# Shaping a minibinder to the loops of a RidA family protein

A tryptophan on a helix marks one side of the binding site on the target, a RidA family protein from Pseudomonadota. Most of the remaining site consists of loops, which offer a mixture of backbone hydrogen-bonding groups, nonpolar side chains and charges. Every structure and binding outcome described here comes from computation, not from experiment.

The target sequence is: MTRRHHETGRPWEKSCGYSRAVRVGPYAETALCSPCGPDGAVLHPGDVYRQTLACLDLVKEALEGVGMTLADVVKTRIYVADPTHWEESGRAHGEVFSEIRPALGWVYMTGFFAPGITVEVEATAFRQE

The starting minibinder, 63 residues long, is: GMATFYFLDEKGESVAEPLESDASIEEIKAIAKELEEENDTPVWAYSEDDEKMYAASDDFYYN

Folding the sequences together gives this model.
């Protein structure tokens, strides 16, 4: 099976030794995606809905970097520090995935490393045939 | 034009007065970097007009 990596050139990829996405044959994993723009700035600080959409844009880009699309996603994990944020993150997720409907899990965690981040998202993809 | 910038610590609390300025983001990040040194803590600059949070240190690149 062919192994592919997608890297964006961000410094943490080098220093922490990780890729934005890794694909092995039909199987791929994305890194945990933060709601950040191309310059690394946190977008829409405090806005769970818009931040979830921003995270999903990065998930989509990560998968495209290894030749996949959101249609290949079988599992998403949504990370939030505030349990009440499940509703707005779920609304954003539902808008993107209404047709694809991957398995979804929320992970409730202590917090994020920058102020204003409310959510991060990762995805697992598998393309048959 | 003029934009409003807030300088925040890791808890989102202000470490300086808000600044109204037409300075570039690079200039704003330099101010935030000085505030990191003065307060011995990481600092972010929040651009109200852009709805973006910029880390003063380049070491805070996100996933």
């Amino acid at each position: 099976m062919t192994r592919r990596h997608h890297e964006t050139g961000r410094p943490w990829e080098k220093s922490c030794g990780y890729s934005r996405a890794v694909r092995v044959g039909p199987y791929a994993e994305t890194a945990l995606c933060s709601p950040c723009g191309p310059d690394g700035a946190v977008l829409h600080p405090g806005d769970v809905y818009r931040q979830t959409l921003a995270c999903l844009d990065l998930v989509k880009e990560a998968l495209e970097g290894v030749g996949m699309t959101l249609a290949d996603v079988v599992k998403t994990r949504i990370y939030v520090a505030d349990p009440t944020h499940w509703e707005e993150s779920g609304r954003a997720h539902g808008e993107v995935f209404s047709e694809i409907r991957p398995a979804l899990g929320w992970v409730y965690m202590t917090g994020f490393f920058a102020p204003g981040i409310t959510v991060e998202v990762e995805a697992t993809a598998f393309r048959q045939e | 034009g003029m934009a409003t910038f807030y300088f925040l610590d890791e808890k989102g609390e202000s470490v300086a007065e808000p600044l109204e300025s037409d300075a570039s983001i690079e200039e704003i990040k330099a101010i935030a970097k000085e505030l990191e040194e003065e307060n011995d803590t990481p600092v972010w600059a929040y651009s109200e007009d852009d709805e973006k949070m910029y880390a003063a240190s380049d070491d805070f690149y996100y996933n």

In the starting model, the binder's fourth strand lies along target residues 41–45, its third strand meets target P45, A114 and P115, and its C-terminal tail reaches target W12, Y18 and S34. Each step alters the current lead, meaning the best design up to that point.

## 1. Y46→M

Binder Y46, on the third strand, rests against target P45. Replacing it with methionine is predicted to be harmless but no advance, so the starting design remains the current lead. M46 also touches P45, which suggests that this contact does not require an aromatic ring.

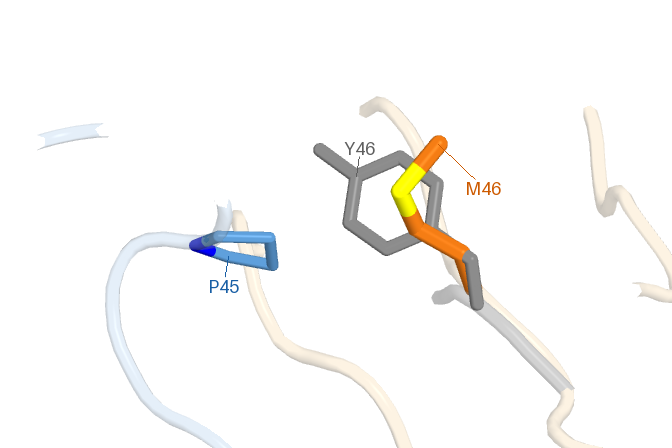
Binder Y46→M beside target P45, with the old side chain in gray, the new one in orange and the target in blue. Only one of the repeated predictions is pictured each time, with dashes for its possible hydrogen bonds; the description keeps to bonds found in a majority of the models.

## 2. W44→Q + M53→I

Binder W44, on the third strand, covers target A114 and P115. On the fourth, M53 shares a backbone hydrogen bond with target V42 and touches V42, P45 and P115. The double change ranks far lower and is discarded. No reliable complex emerges. Losing the broad indole surface is a plausible cause, although the branched isoleucine may contribute.

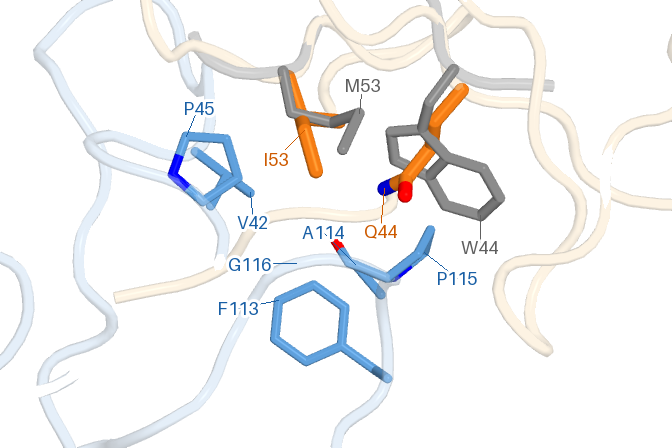
Binder W44→Q + M53→I among target V42, P45, A114 and P115.

## 3. Y62→F + N63→F

In the binder's tail, Y62 hydrogen-bonds through its backbone to target R10 and touches C36, G40, V42, F113, A114 and I117. Binder N63 hydrogen-bonds to target Y18, L32 and S34. The variant ranks about level with the current lead and is not adopted.

F62 meets target S34, C36, G40 and F113, while F63 lies against W12 and Y18 and bonds through its backbone to R20. Binder K52 gains a salt bridge to target D39. These contacts may roughly repay the lost hydrogen bonds.

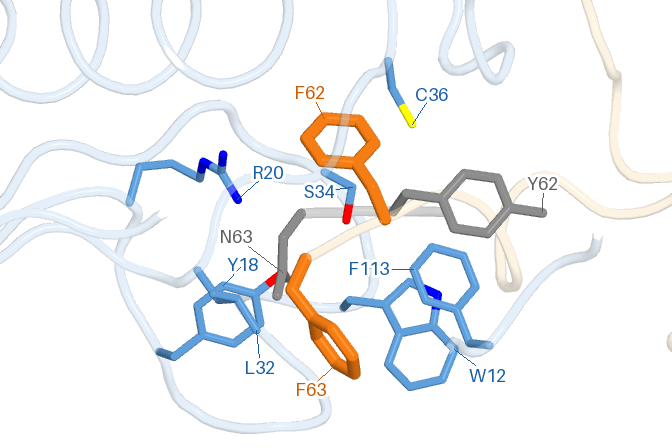
Binder Y62→F + N63→F with target W12, Y18, R20, S34, C36 and F113.

## 4. W44→L

Here binder W44, the partner of target A114 and P115, changes alone. Leucine is predicted to destabilize the complex severely, and tryptophan stays. The variant cannot be placed on the target with confidence. Since leucine is also nonpolar, the position probably needs the size or shape of the indole as well as its hydrophobicity.

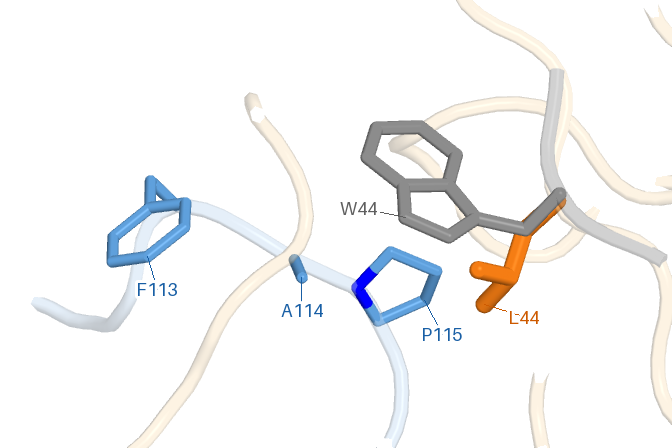
Binder W44→L, laid onto the earlier design's pose, near target F113, A114 and P115.

## 5. E10→I

Binder E10 sits in a loop and only grazes target P115. Isoleucine is predicted to improve binding, and this design becomes the current lead. I10 settles against target F113 and A114, a nonpolar patch that likely suits a hydrocarbon better than a carboxylate. The gain comes even though binder Y61 leaves target P11 and binder Y62 leaves target I117.

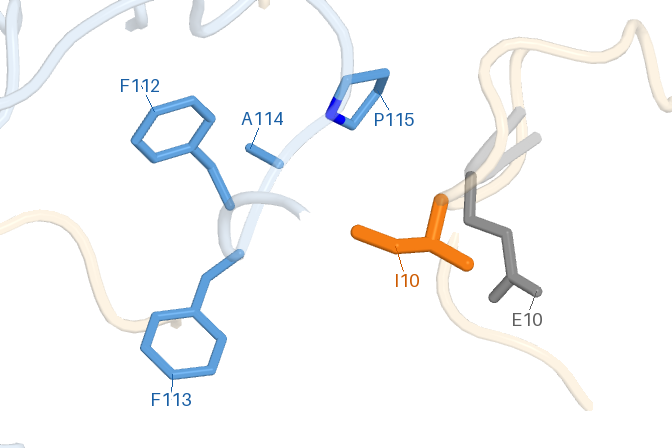
Binder E10→I beside target F112, F113, A114 and P115.

## 6. I10→K + M53→S

Binder I10 touches target F113 and A114, and the binder's M53 side chain reaches target V42, P45 and P115. The ranking hardly moves, and neither change is kept.

K10 still meets F113, presumably through its methylene groups, and S53 retains only the backbone bond to V42. Binder E51 gains a hydrogen bond to target H44 and binder Y62 gains contact with F113, while the tail loses backbone bonds to target W12 and S34. The methionine's bulk appears dispensable.

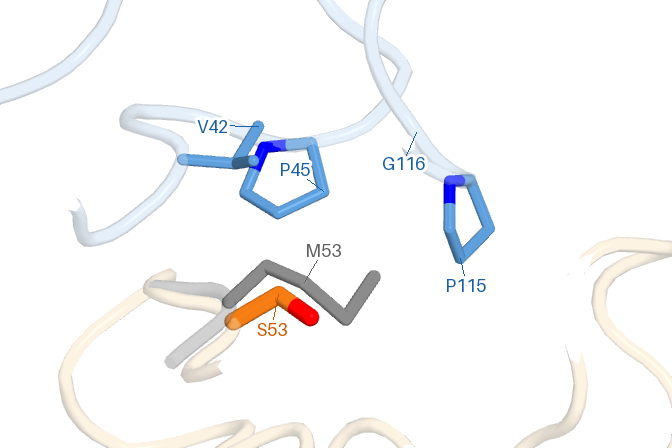
Binder M53→S with target V42, P45, P115 and G116.

## 7. E51→D + M53→S

Binder E51, on the fourth strand, pairs its backbone with target H44 and forms a salt bridge with R50, while binder M53 lies over target V42, P45 and P115. Shortening both is predicted to stabilize the complex, and both changes carry forward.

The backbone bonds to H44 and V42 survive. D51 trades the salt bridge for an extra hydrogen bond to H44, and S53 gives up the side-chain packing. Binder Y62 picks up target F113 as binder D59 releases target W12. The shorter acid may fit H44 better, but its effect is not isolated.

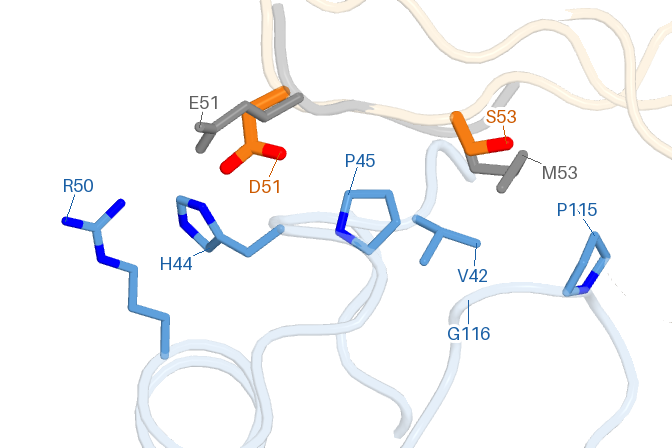
Binder E51→D + M53→S near target V42, H44, P45 and R50.

## 8. I10→K + D51→G + N63→Q

In the current lead, binder I10 touches target A114, D51 hydrogen-bonds to target H44, and N63 hydrogen-bonds to target Y18 and L32. The triple change is far inferior by the score and is dropped. There is no trustworthy model of its contacts. Glycine may loosen the fourth strand while removing the acid, though any of the changes could be responsible.

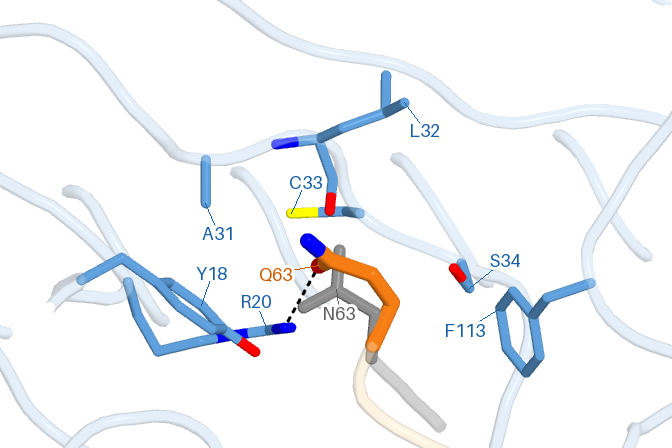
Binder N63→Q among target Y18, R20, L32 and S34.

## 9. D51→N + N63→Y

Binder D51, bonded to target H44, loses its charge, and binder N63, bonded to target Y18 and L32, becomes aromatic. The pair is predicted to impair binding, so the current lead stands.

N51 keeps only the backbone link to H44. Y63 exchanges its former partners for contact with target F113 and a backbone bond to R20. Binder I10 regains target F113 and binder D59 regains target W12, but the lost side-chain hydrogen bonds seem to weigh more.

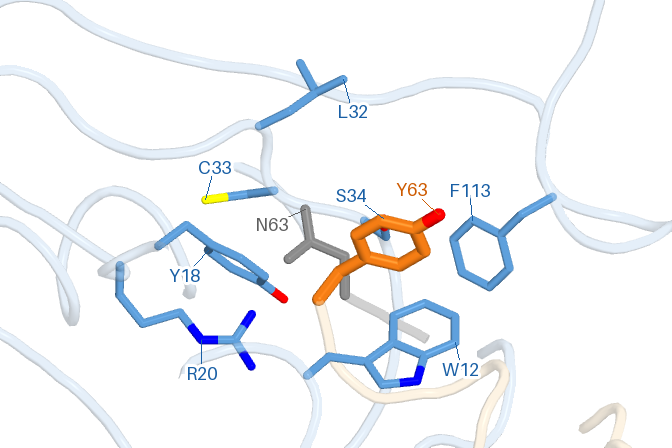
Binder N63→Y with target Y18, R20, L32 and F113.

## 10. D50→E + F60→H

Both binder positions lie in loops. D50 has no lasting contact with the target, and F60 only brushes target W12 and F113. The combination is predicted to be helpful and becomes the current lead. E50 still has no steady partner, whereas H60 hydrogen-bonds to the backbone of F113. That bond, which a phenyl ring cannot make, is the likelier explanation, although neither change is tested alone.

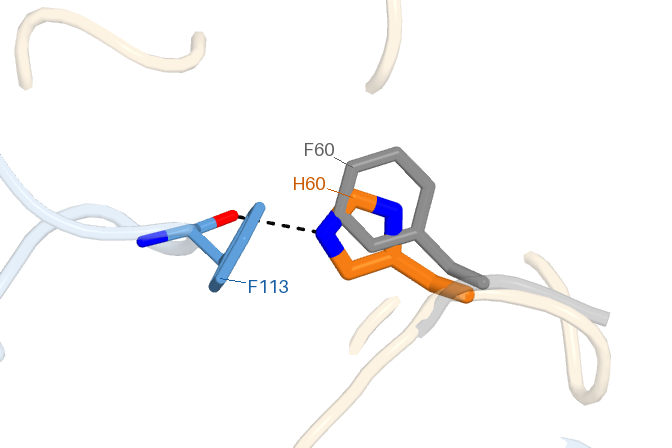
Binder F60→H next to target F113.

## 11. S53→M + Y54→V

On the binder's fourth strand, S53 pairs with the backbone of target V42 and Y54 leans on target A41. This variant is predicted to be very harmful and is set aside. Its position on the target is uncertain. Because earlier leads accommodate M53, suspicion falls on the loss of the tyrosine, though the combination itself could be at fault.

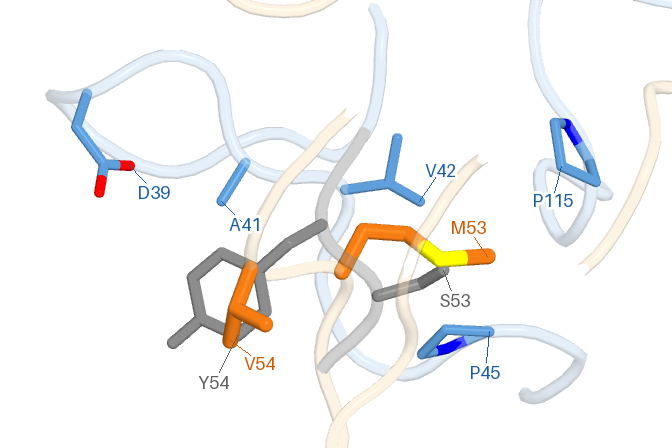
Binder S53→M + Y54→V near target A41, V42, P45 and P115.

## 12. G12→V + W44→F

Binder G12, in a loop, makes slight contact with target P115, and binder W44 covers target A114 and P115. The design ranks far below the current lead and goes no further. No dependable arrangement of the two chains is found. Phenylalanine may, like leucine, be too small to replace the indole, and valine may strain a loop that relies on glycine's flexibility.

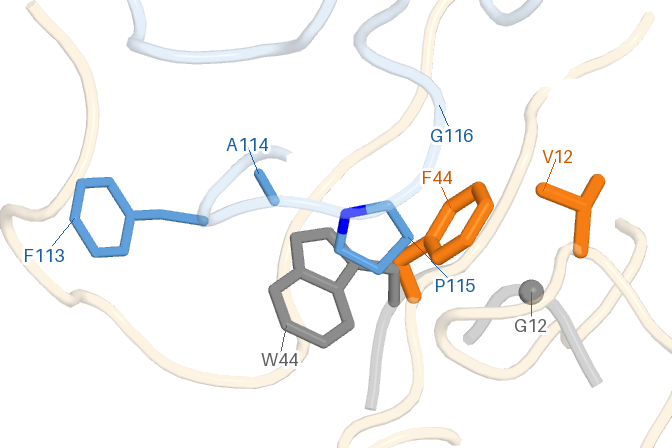
Binder G12→V + W44→F with target F113, A114, P115 and G116.

## 13. G12→K + Y46→F

Binder G12, at the fringe of target P115, gains a long charged side chain, while binder Y46, against target P45, loses its hydroxyl. Together they are predicted to impair binding greatly and are rejected. Again the model cannot dock the binder reliably. Position 46 tolerates methionine in step 1, so losing the glycine is the more probable cause.

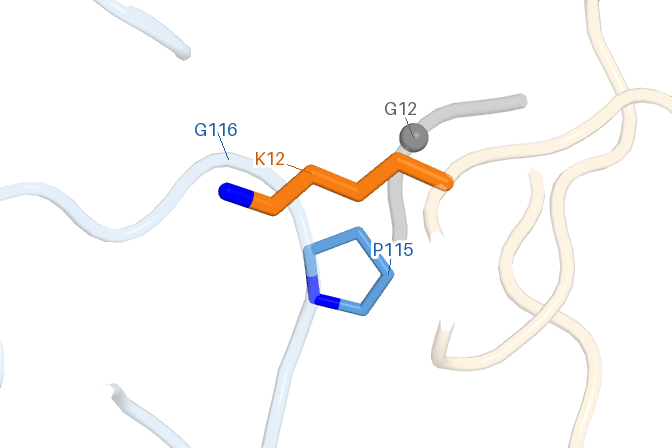
Binder G12→K beside target P115 and G116.

## 14. Y6→K + Y46→Q + Y61→F

Binder Y6, on the first strand, has no steady target partner. Y46 rests on target P45, and Y61, in the tail, on target W12 and F113. The result is superior by the score, and all three changes enter the current lead.

K6 remains uninvolved, and Q46 and F61 keep their predecessors' partners. Elsewhere, binder D51 adds packing against target H44 and a salt bridge to R50, and binder N63 swaps a hydrogen bond to target L32 for one to S34. A subtle reseating may be responsible, since contacts at the changed positions do not explain the gain.

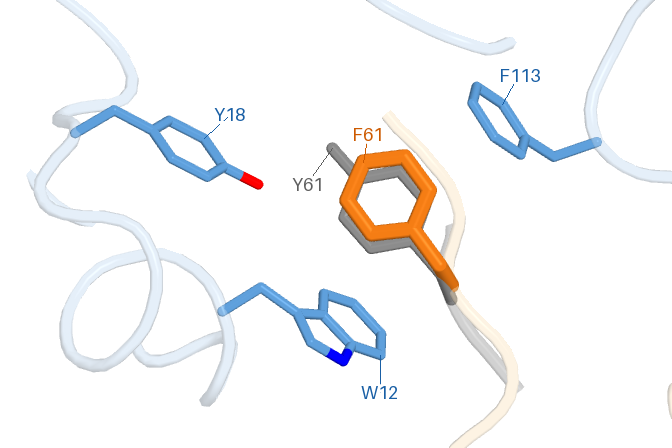
Binder Y61→F among target W12, Y18 and F113.

## 15. D51→W

Binder D51 now engages target H44 through backbone and side chain and pairs its charge with R50. Tryptophan is predicted to destabilize the complex, so aspartate is retained.

W51 keeps the backbone pairing, spreads over target H44, P45, D47 and R50, and hydrogen-bonds to the P45 backbone. Binder Y62 adds contacts with target D39 and F113. However, the acid's polar bonds disappear, binder H60 loses its bond to F113, and binder N63 leaves target L32 and E120. Broader contact apparently does not replace these specific interactions.

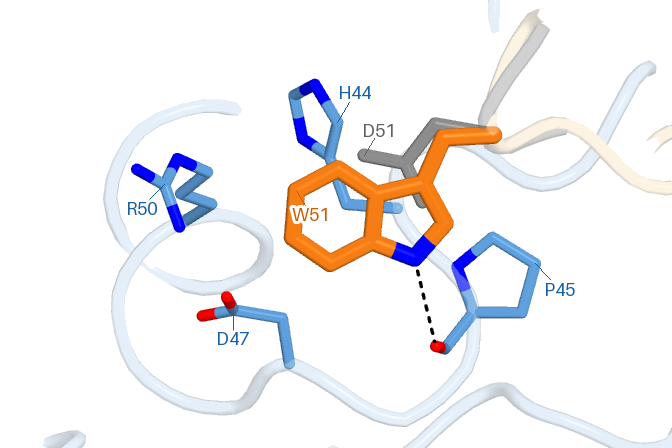
Binder D51→W with target H44, P45, D47 and R50.

## 16. D51→L + N63→T

Binder D51 holds target H44 and R50, while binder N63 sits against target L32 and E120 and hydrogen-bonds to S34 and E120. The pair is predicted to be strongly harmful and is not kept.

L51 preserves only the backbone bond to H44. T63 hydrogen-bonds to target R20, L32 and S34 but no longer to E120, and binder Y62 gains a bond to the backbone of target P38. Losing two charged partners, R50 and E120, may account for the size of the drop.

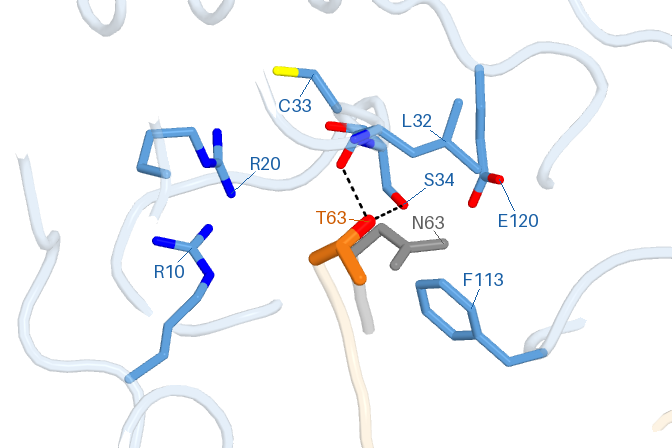
Binder N63→T near target R20, L32, S34 and E120.

## 17. D9→A + I10→M + F61→I

Among these binder loop residues, D9 skims target P115, I10 touches target F113 and A114, and F61 lies against target W12 and F113. The variant ranks lower, leaving the current lead in place.

A9 remains marginal, M10 keeps only F113, and I61 shifts to target R10 and G40 with a backbone bond to W12. Binder L8, W44 and D59 gain contacts, but H60 loses its bond to target F113 and Y62 parts from target R10 and C36. A less favorable seating of the tail is one possible reason.

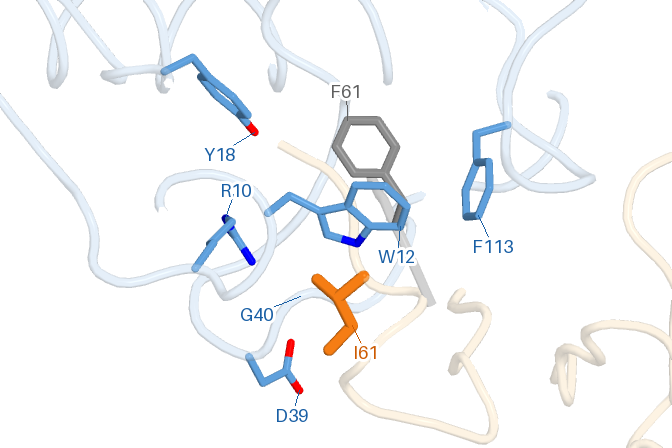
Binder F61→I among target R10, W12, G40 and F113.

## 18. D51→S

Serine replaces binder D51, the partner of target H44 and R50, with a small neutral group. It is inferior by the score and is discarded. Only the backbone bond to H44 remains. As nothing else is altered, the carboxylate seems to contribute something that a hydroxyl cannot.

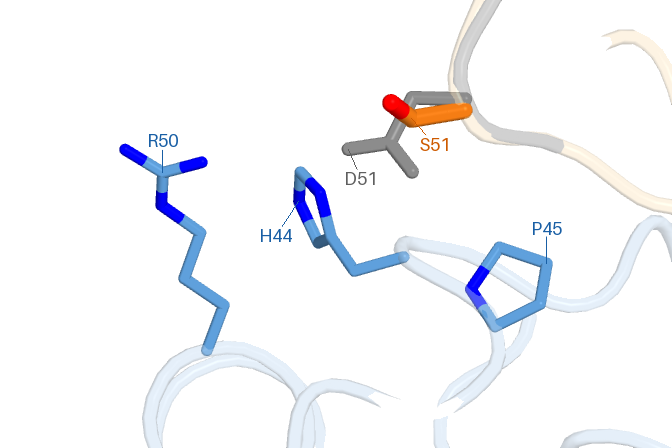
Binder D51→S beside target H44, P45 and R50.

## 19. S47→D + D51→E

Binder S47, on the third strand, has no consistent target contact, and binder D51 engages target H44 and R50. The changes are predicted to leave binding about the same, and the current lead is unchanged. Binder D47 finds no steady partner. E51 gives up the extra contacts with H44 but keeps the backbone bond and the R50 salt bridge, suggesting that charge matters more here than length.

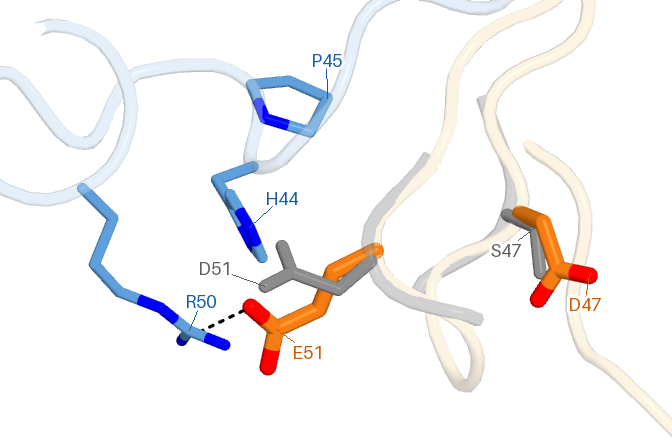
Binder S47→D + D51→E with target H44, P45 and R50.

## The resulting design

The best design comes from step 14 and ranks far higher than the start. It carries Y6→K + E10→I + Y46→Q + D50→E + E51→D + M53→S + F60→H + Y61→F, and its interface is predicted with confidence.

Its sequence is: GMATFKFLDIKGESVAEPLESDASIEEIKAIAKELEEENDTPVWAQSEDEDKSYAASDDHFYN

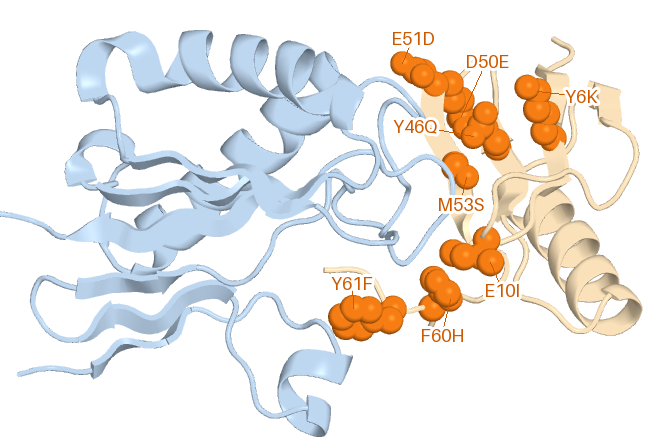
The whole final complex, with the target in pale blue, the binder in pale orange and the side chains that differ from the start as orange spheres.

## What the target wants from a binder

The predictions favor a binder strand whose backbone pairs with target H44 and V42 through positions 51 and 53. Position 51 does best with aspartate or glutamate within reach of target H44 and R50, and every variant with a neutral residue there ranks lower. Serine suffices at 53, flanked by K52 and Y54 against target A41.

Against target F113, A114 and P115, the models favor nonpolar cover from tryptophan at binder position 44 and isoleucine, in preference to glutamate, at 10. Position 46 is more permissive, reaching target P45 with tyrosine, methionine or glutamine. The favored tail has H60 bonding to the backbone of target F113, aromatic rings at 61 and 62 against target W12, and N63 bonding to target S34 and E120, although phenylalanines at 62 and 63 are tolerated together in the starting design.

The clearest changes to avoid are shrinking binder W44 and removing the acid at 51. The predictions also favor keeping binder G12 and Y54, though that evidence comes only from combined changes.